Fitting a nanobody to a SUMO-like domain from Linum

This site on a Rad60/SUMO-like domain-containing protein from Linum sets exposed leucines among lysines and aspartates, so a binder has to cover greasy side chains without stranding their charged neighbours away from water. All structures and outcomes here are computed predictions, and none has been tested in the lab.

The target sequence is MAQPEDVEISSGDSGGAGPSQPMIALAIKGQDGEVLHFMVNIHKPIKKLLLNYCQKKLLDLKLLTFLINQRNFDHRKTPAELGLKDRELIVVVMTNYGG

The starting nanobody is QVQLQESGGGLVQAGGSLRLSCAASGYTVSTYFNGWYRQAPGKEREFVAAISSGGSTYYADSVKGRFTISRDNAKNTVYLQMNSLKPEDTAVYYCAASRGTYLSSLYWGQGTQVTVSS

Computed backbone of the complex, before any changes:
Amino acid sequence: MAQPEDVEISSGDSGGAGPSQPMIALAIKGQDGEVLHFMVNIHKPIKKLLLNYCQKKLLDLKLLTFLINQRNFDHRKTPAELGLKDRELIVVVMTNYGG
Amino acid sequence: QVQLQESGGGLVQAGGSLRLSCAASGYTVSTYFNGWYRQAPGKEREFVAAISSGGSTYYADSVKGRFTISRDNAKNTVYLQMNSLKPEDTAVYYCAASRGTYLSSLYWGQGTQVTVSS
């Protein structure tokens, strides 16, 4: 079940005191050339981000391949476990399937 | 070709219910992802609910437990049952359809206004 838990913009912005939420910005670039940006909790499984992306664009996660530095990765891991940095880019393409 | 026509919007009191319908033609609803999105004045269009070709359902957190997406394959129609409506739900609601890929278009209906008064 997909959830948009990391609603962009974090309401705490105007507070300015931003201490220690473990949030980073990740970018997802699709084959259509559009780049969407998400603030994510580095301790939540990255699959939640990927599902949120698919919901936003009405795409089927099962038909897509997500890549970081041209490599596949385990969607059950968190950004922290994957070693992702702020502003990391995820590229998404259609999974090539010979018919 | 693919056409989507929403209906069922209107004015309703807070706490009330509405059922939106999206009559689809040019494709079979059970073979596509179908979704509902909404756009309030001054805001970006946001995801509300979707139903996959296999029947799995997805909801935005703001509507879970109050809204239910469903479909009637015989009538080729997708529904959004909206219960416990709040003024914050006021928006133009759009149905959308996609094969779930970048290789096909994302299709939109023209939208139906839902206004929830307090």

Numbering is sequential along each chain, with no antibody scheme. Initially, binder Phe33 (CDR1) and Ser98 and Leu106 (CDR3) surround target Leu58, while binder Tyr102 lies against a patch including target Leu59 and Met94.

Round 1 makes Ser98→Arg, replacing a serine that touches target Leu58 and hydrogen-bonds to its backbone. Calculations indicate that this favors complex formation, making it the current lead. Arginine bonds to the backbone of target Lys57 and lies along Leu58 and Leu59, so its length probably adds nonpolar cover.

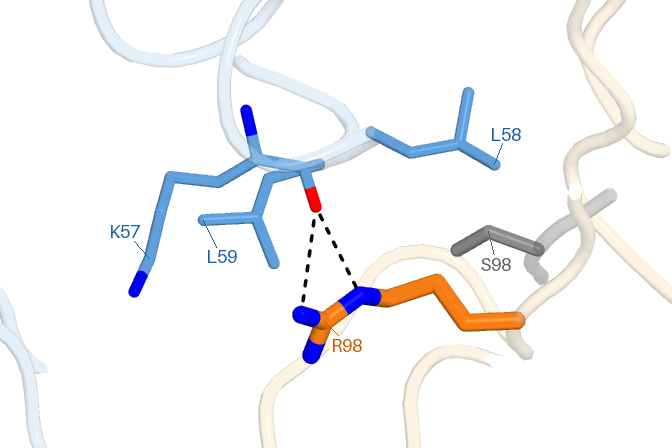
Ser98→Arg, with the old side chain gray, the new one orange and target Lys57, Leu58 and Leu59 blue. Dashes in these pictures mark polar contacts in a single prediction; the text counts only contacts that most of the models share.

Round 2 combines Phe33→Gly, Ser56→Met and Gly100→Ala. Phe33 now covers target Leu58 through Asp60, Ser56 grazes target Lys62, and Gly100 shares a backbone hydrogen bond with target Asp60. Modeling suggests a large loss of affinity, and the edits are dropped. No reliable binding arrangement emerges; losing the ring may matter, but that edit is not isolated.

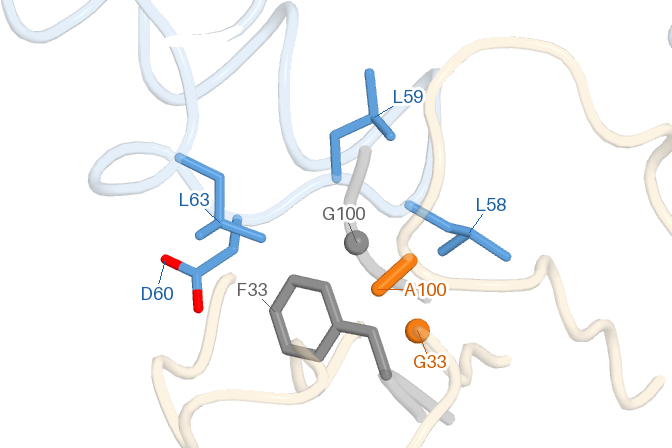
Gly100→Ala and Phe33→Gly beside target Leu58, Leu59 and Asp60.

Round 3 pairs Ala96→Val with Leu103→Asp. The alanine brushes target Leu58, and the leucine rests on target Met94. This binder is predicted to fall far short of the current lead. Its placement is uncertain, perhaps because of crowding or a charge against methionine.

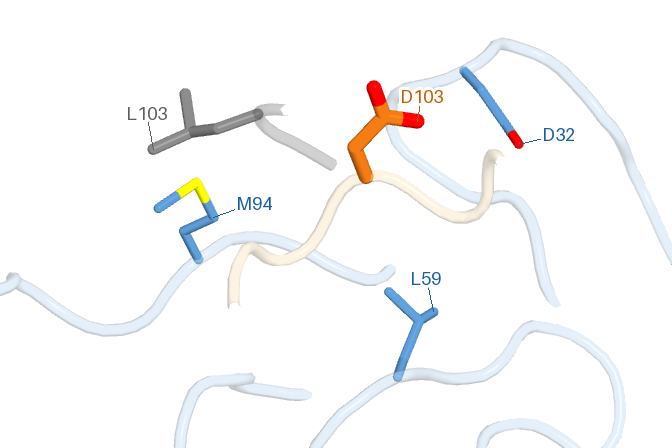
Leu103→Asp overlaid on the earlier pose, near target Asp32 and Met94.

Round 4 tries Phe33→Tyr, over target Leu58 through Asp60, and Ser52→Tyr, where serine scarcely reaches target Asp60. With both introduced, predicted affinity rises, giving a new lead. Tyr33 gives up target Leu59, but Tyr52 bonds to that residue's backbone and covers it and Asp60, which may explain the gain.

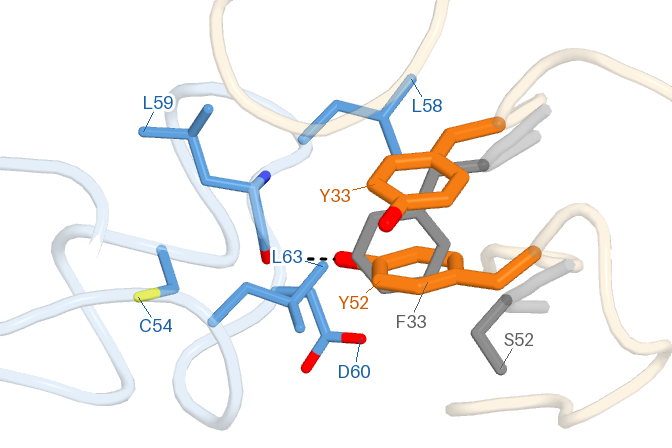
Phe33→Tyr and Ser52→Tyr beside target Leu58, Leu59 and Asp60.

Round 5 makes Tyr33→Met, Tyr52→Ser and Gly100→Gln. The tyrosines together cover target Leu58 through Asp60, while the glycine now lacks a steady contact. The result is a stronger predicted hit and becomes the current lead. Met33 spans all three residues, and Gln100 bonds to the backbone of target Leu58 and Asp60 while touching Leu59 and Leu63, plausibly taking over from Tyr52. Binder Ser56 also gains a hydrogen bond to target Lys62, and binder Asp61 a salt bridge to target Lys48.

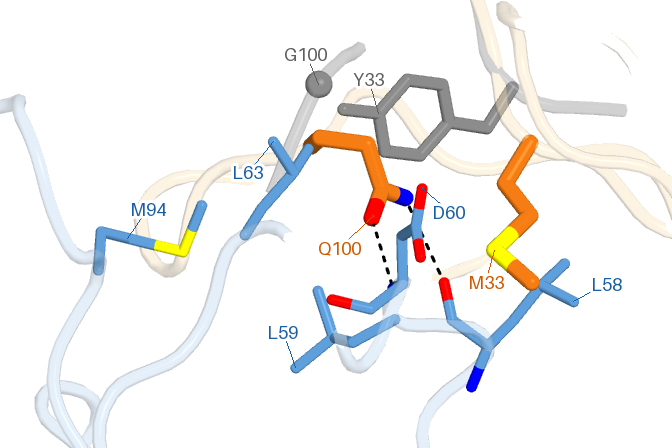
Tyr33→Met and Gly100→Gln beside target Leu58, Asp60 and Leu63.

Round 6 applies Arg98→Thr and Gln100→Leu to residues that bond to the backbone of target Lys57, Leu58 and Asp60. The computed binding call is a large loss. No convincing complex forms, possibly because threonine lacks reach and leucine's side chain cannot hydrogen-bond.

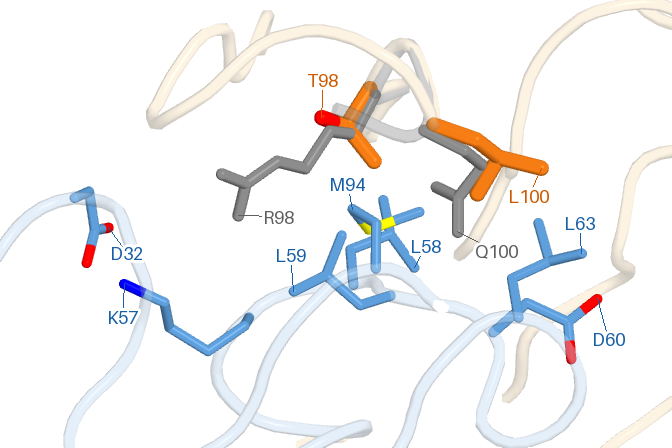
Gln100→Leu and Arg98→Thr overlaid on the earlier pose, near target Lys57 through Asp60.

Round 7 tests Leu106→Met, where leucine leans on target Lys57 and Leu58. Calculations indicate a roughly neutral effect, so leucine stays. Methionine keeps both contacts, suggesting that a similarly sized nonpolar chain suffices.

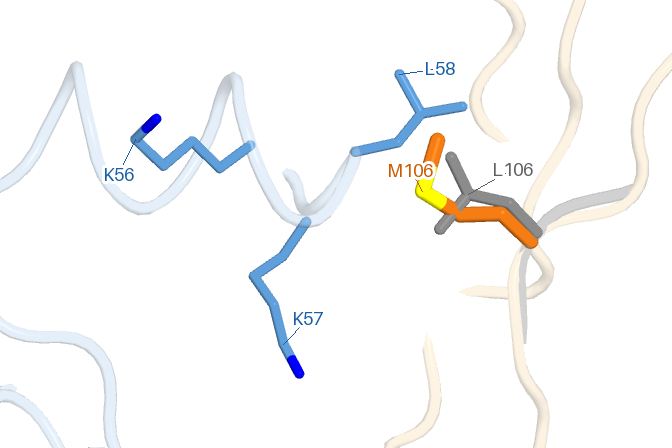
Leu106→Met beside target Lys56, Lys57 and Leu58.

Round 8 tests Tyr102→Phe. The tyrosine hydrogen-bonds to target Tyr53 and contacts Gly30 through Asp32, Leu59 and Met94. Modeling suggests that affinity is about retained, and the lead is unchanged. Phenylalanine loses the bond but adds target Leu64, Val92 and Val93, which may compensate.

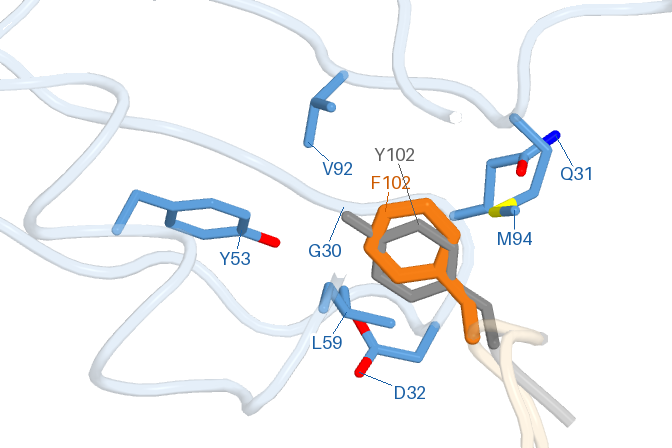
Tyr102→Phe among target Tyr53, Leu59, Val92 and Met94.

Round 9 combines Met33→Ser, Ser52→Asn and Leu106→Met. Met33 and Leu106 flank target Leu58, and Ser52 skims target Asp60. This binder greatly underperforms the current lead in the model. Asn52 bonds to target Asp60, but Ser33 keeps only Leu58, and the links to target Lys48 and Lys62 vanish. Since Met106 is neutral alone, suspicion falls on the other edits.

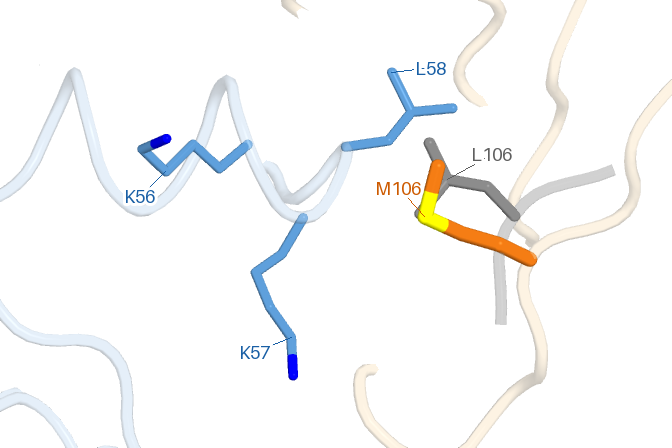
Leu106→Met near target Lys57 and Leu58.

Round 10 makes Tyr58→Leu, Gln100→Glu and Tyr102→Trp. Binder Tyr58 and Gln100 both bond to target Asp60, and Tyr102 to target Tyr53. With these introduced, predicted affinity falls. The new leucine touches target Gln55, Glu100 keeps only target Leu63, and Trp102 hardly meets its patch. Lost hydrogen bonds and looser packing probably both contribute.

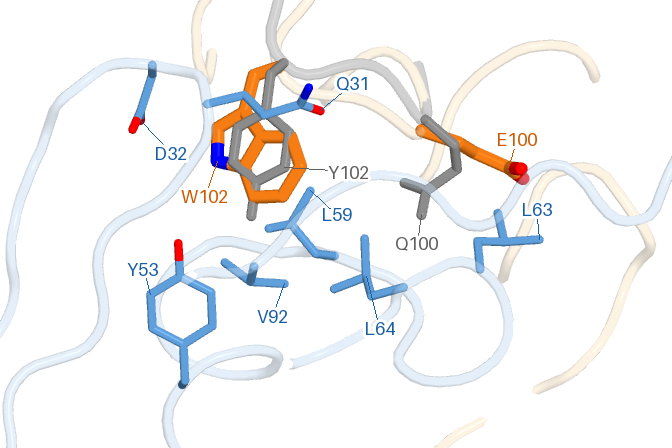
Tyr102→Trp and Gln100→Glu near target Tyr53, Leu59 and Leu63.

Round 11 brings Met33→Asn, Ala97→Pro and Tyr102→Phe. Met33 covers target Leu58 through Asp60, Ala97 grazes Leu58, and Tyr102 bonds to target Tyr53. The variant is a far weaker predicted hit, with no dependable placement. Phe102 is tolerated alone, so a polar residue over the leucines or proline's backbone constraint seems a likelier cause.

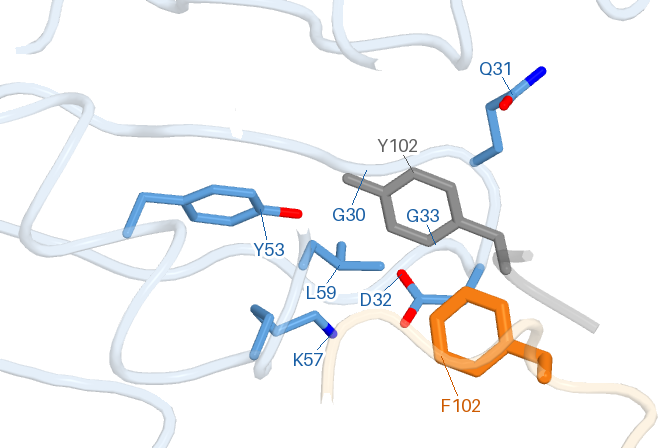
Tyr102→Phe overlaid on the earlier pose, near target Gln31 and Tyr53.

Round 12 tries Met33→Pro, Ala96→Tyr and Arg98→Phe. All three original residues touch target Leu58, the alanine only faintly. The modeled call is a large loss. Without a trustworthy structure, contacts cannot show which edit is responsible.

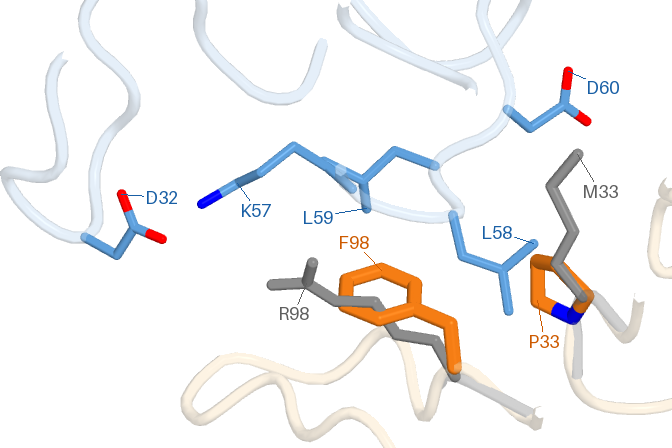
Arg98→Phe and Met33→Pro overlaid on the earlier pose, near target Lys57 through Asp60.

Round 13 tests Arg98→Asp. The arginine bonds to the backbone of target Lys57 and covers Leu58 and Leu59, while sitting near that lysine's positive charge. Calculations indicate that the edit strongly disfavors complex formation, leaving no settled pose. Aspartate is probably too short and polar to replace those contacts, whatever its attraction to lysine.

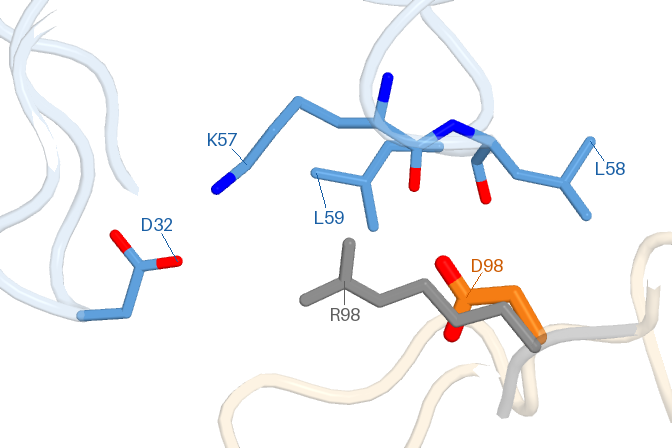
Arg98→Asp overlaid on the earlier pose, near target Asp32 and Lys57.

Round 14 tests Gln100→Trp, replacing the residue bonded to the backbone of target Leu58 and Asp60. Modeling suggests that the binder loses affinity. Tryptophan reaches target Leu63 and Met94, but those bonds and the salt bridge to target Lys48 disappear. Bulk seems a poor substitute for the amide.

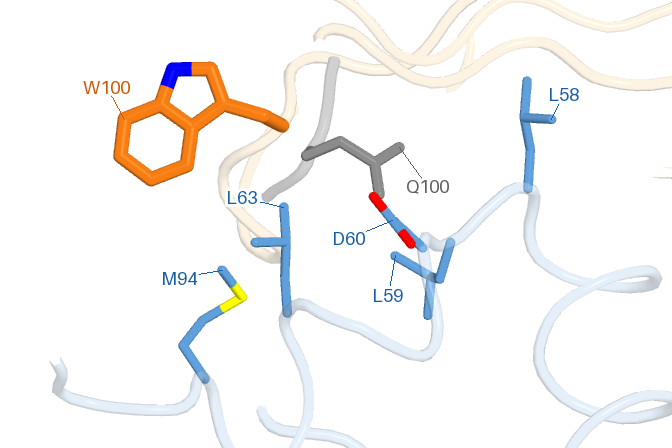
Gln100→Trp beside target Asp60, Leu63 and Met94.

Round 15 pairs Ala96→His with Leu106→Trp. The alanine just reaches target Leu58, and the leucine rests on target Lys57 and Leu58. This binder is predicted to trail the current lead badly. It finds no clear placement, perhaps because two larger rings crowd the site.

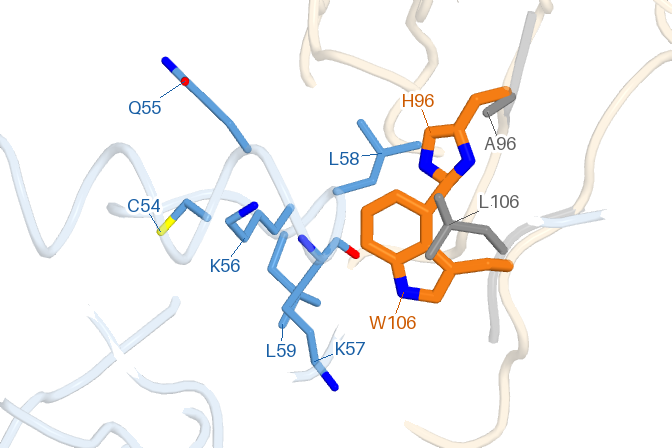
Leu106→Trp and Ala96→His overlaid on the earlier pose, near target Lys57 and Leu58.

Round 16 combines Ser52→Arg, Tyr102→Phe and Leu106→Glu, whose original residues respectively graze target Asp60, bond to Tyr53 and cover Lys57 and Leu58. With these introduced, computed affinity falls sharply. No reliable pose remains, and the new charges are likelier culprits than the tolerated Phe102.

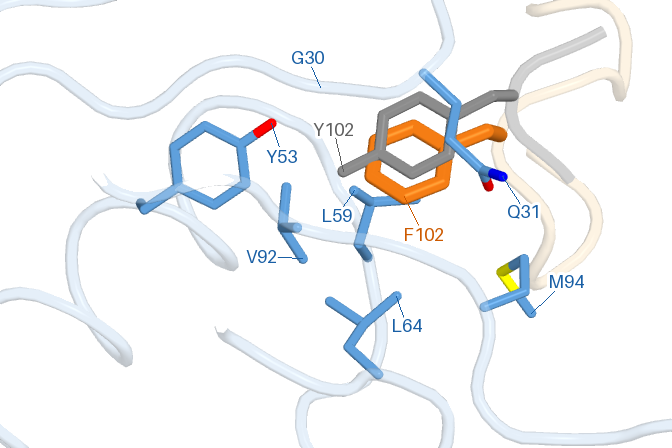
Tyr102→Phe among target Tyr53, Leu64 and Val92.

Round 17 makes Ala50→Ile, Gln100→Tyr and Leu106→Ile. Ala50 brushes target Leu58, Gln100 bonds to its backbone, and Leu106 lies against it. The variant is a much weaker predicted hit. Ile50 adds packing on target Gln55 and Leu58, and Ile106 keeps leucine's contacts, but Tyr100 touches only target Leu63. Losing the backbone bonds and the links to target Lys48 and Lys62 probably outweighs the added packing.

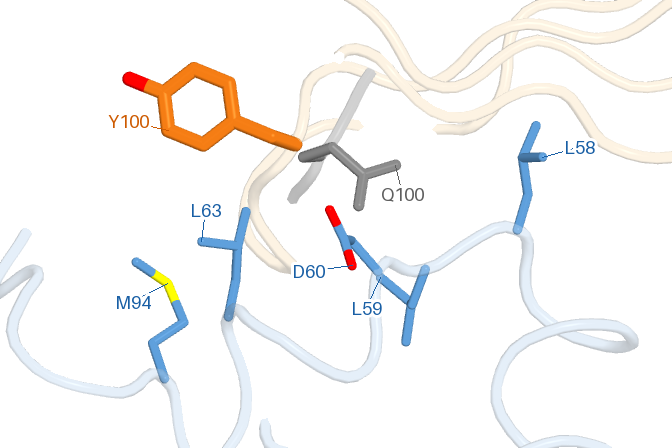
Gln100→Tyr beside target Leu58, Asp60 and Leu63.

Round 18 tests Ser56→Tyr, where serine hydrogen-bonds to target Lys62. The computed call is essentially no change, so serine stays. The ring rests against the lysine, apparently an even trade for the bond.

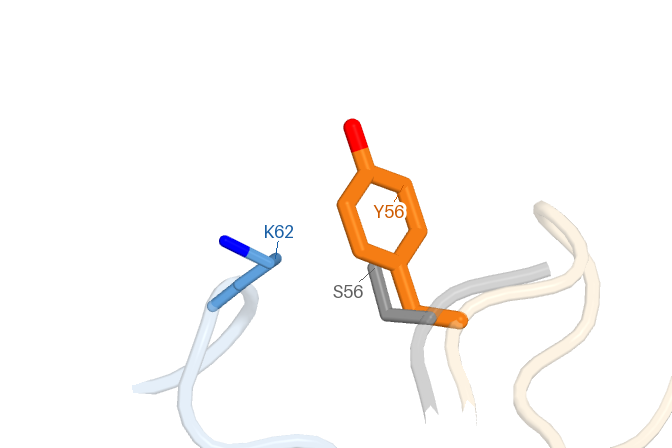
Ser56→Tyr beside target Lys62.

Round 19 combines Tyr58→Asn, Tyr59→Trp and Leu106→Ile. Binder Tyr58 bonds to target Asp60, Tyr59 grazes target Gln55, and Leu106 contacts target Lys57 and Leu58. Calculations indicate that the set favors complex formation, and it becomes the current lead. Asn58 bonds to target Gln55 while the other two keep their predecessors' contacts. That bond may help, though no edit is isolated.

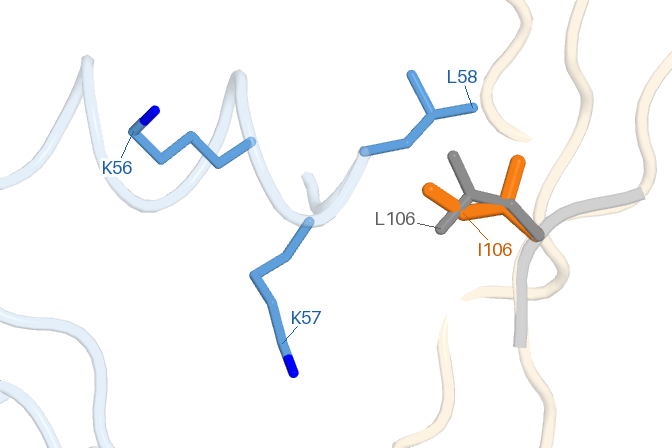
Leu106→Ile beside target Lys56, Lys57 and Leu58.

This design is the best overall and is predicted to bind far better than the start. It carries Phe33→Met, Tyr58→Asn, Tyr59→Trp, Ser98→Arg, Gly100→Gln and Leu106→Ile.

Its sequence is QVQLQESGGGLVQAGGSLRLSCAASGYTVSTYMNGWYRQAPGKEREFVAAISSGGSTNWADSVKGRFTISRDNAKNTVYLQMNSLKPEDTAVYYCAARRQTYLSSIYWGQGTQVTVSS

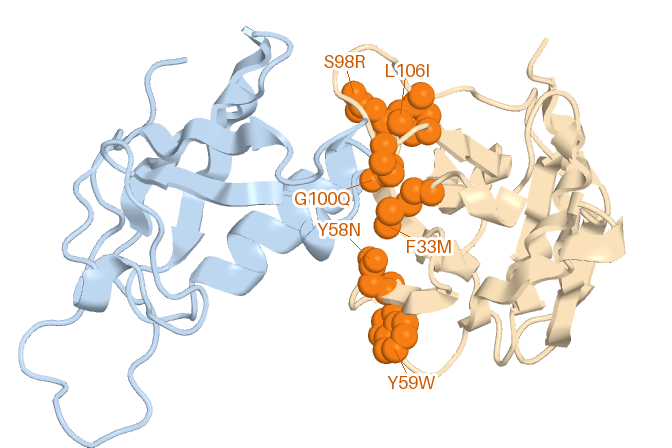
The final complex, with the target pale blue, the binder pale orange and the changed side chains as orange spheres.

The predictions favor a binder that covers target Leu58 and Leu59 while hydrogen-bonding to the backbone around them. On the binder, that means long side chains with polar tips, Arg98 and Gln100, alongside a substantial nonpolar surface at 33, a medium hydrophobic residue at 106, and tyrosine or phenylalanine at 102. At the rim, binder Ser56, Asn58 and Asp61 meet target Lys62, Gln55 and Lys48, although position 56 also accepts tyrosine.

Single edits argue against aspartate at 98 and tryptophan at 100. Combined edits warn, less conclusively, against small residues at 33, enlarging Ala96, tryptophan at 102 or 106, and acids at 103 or 106.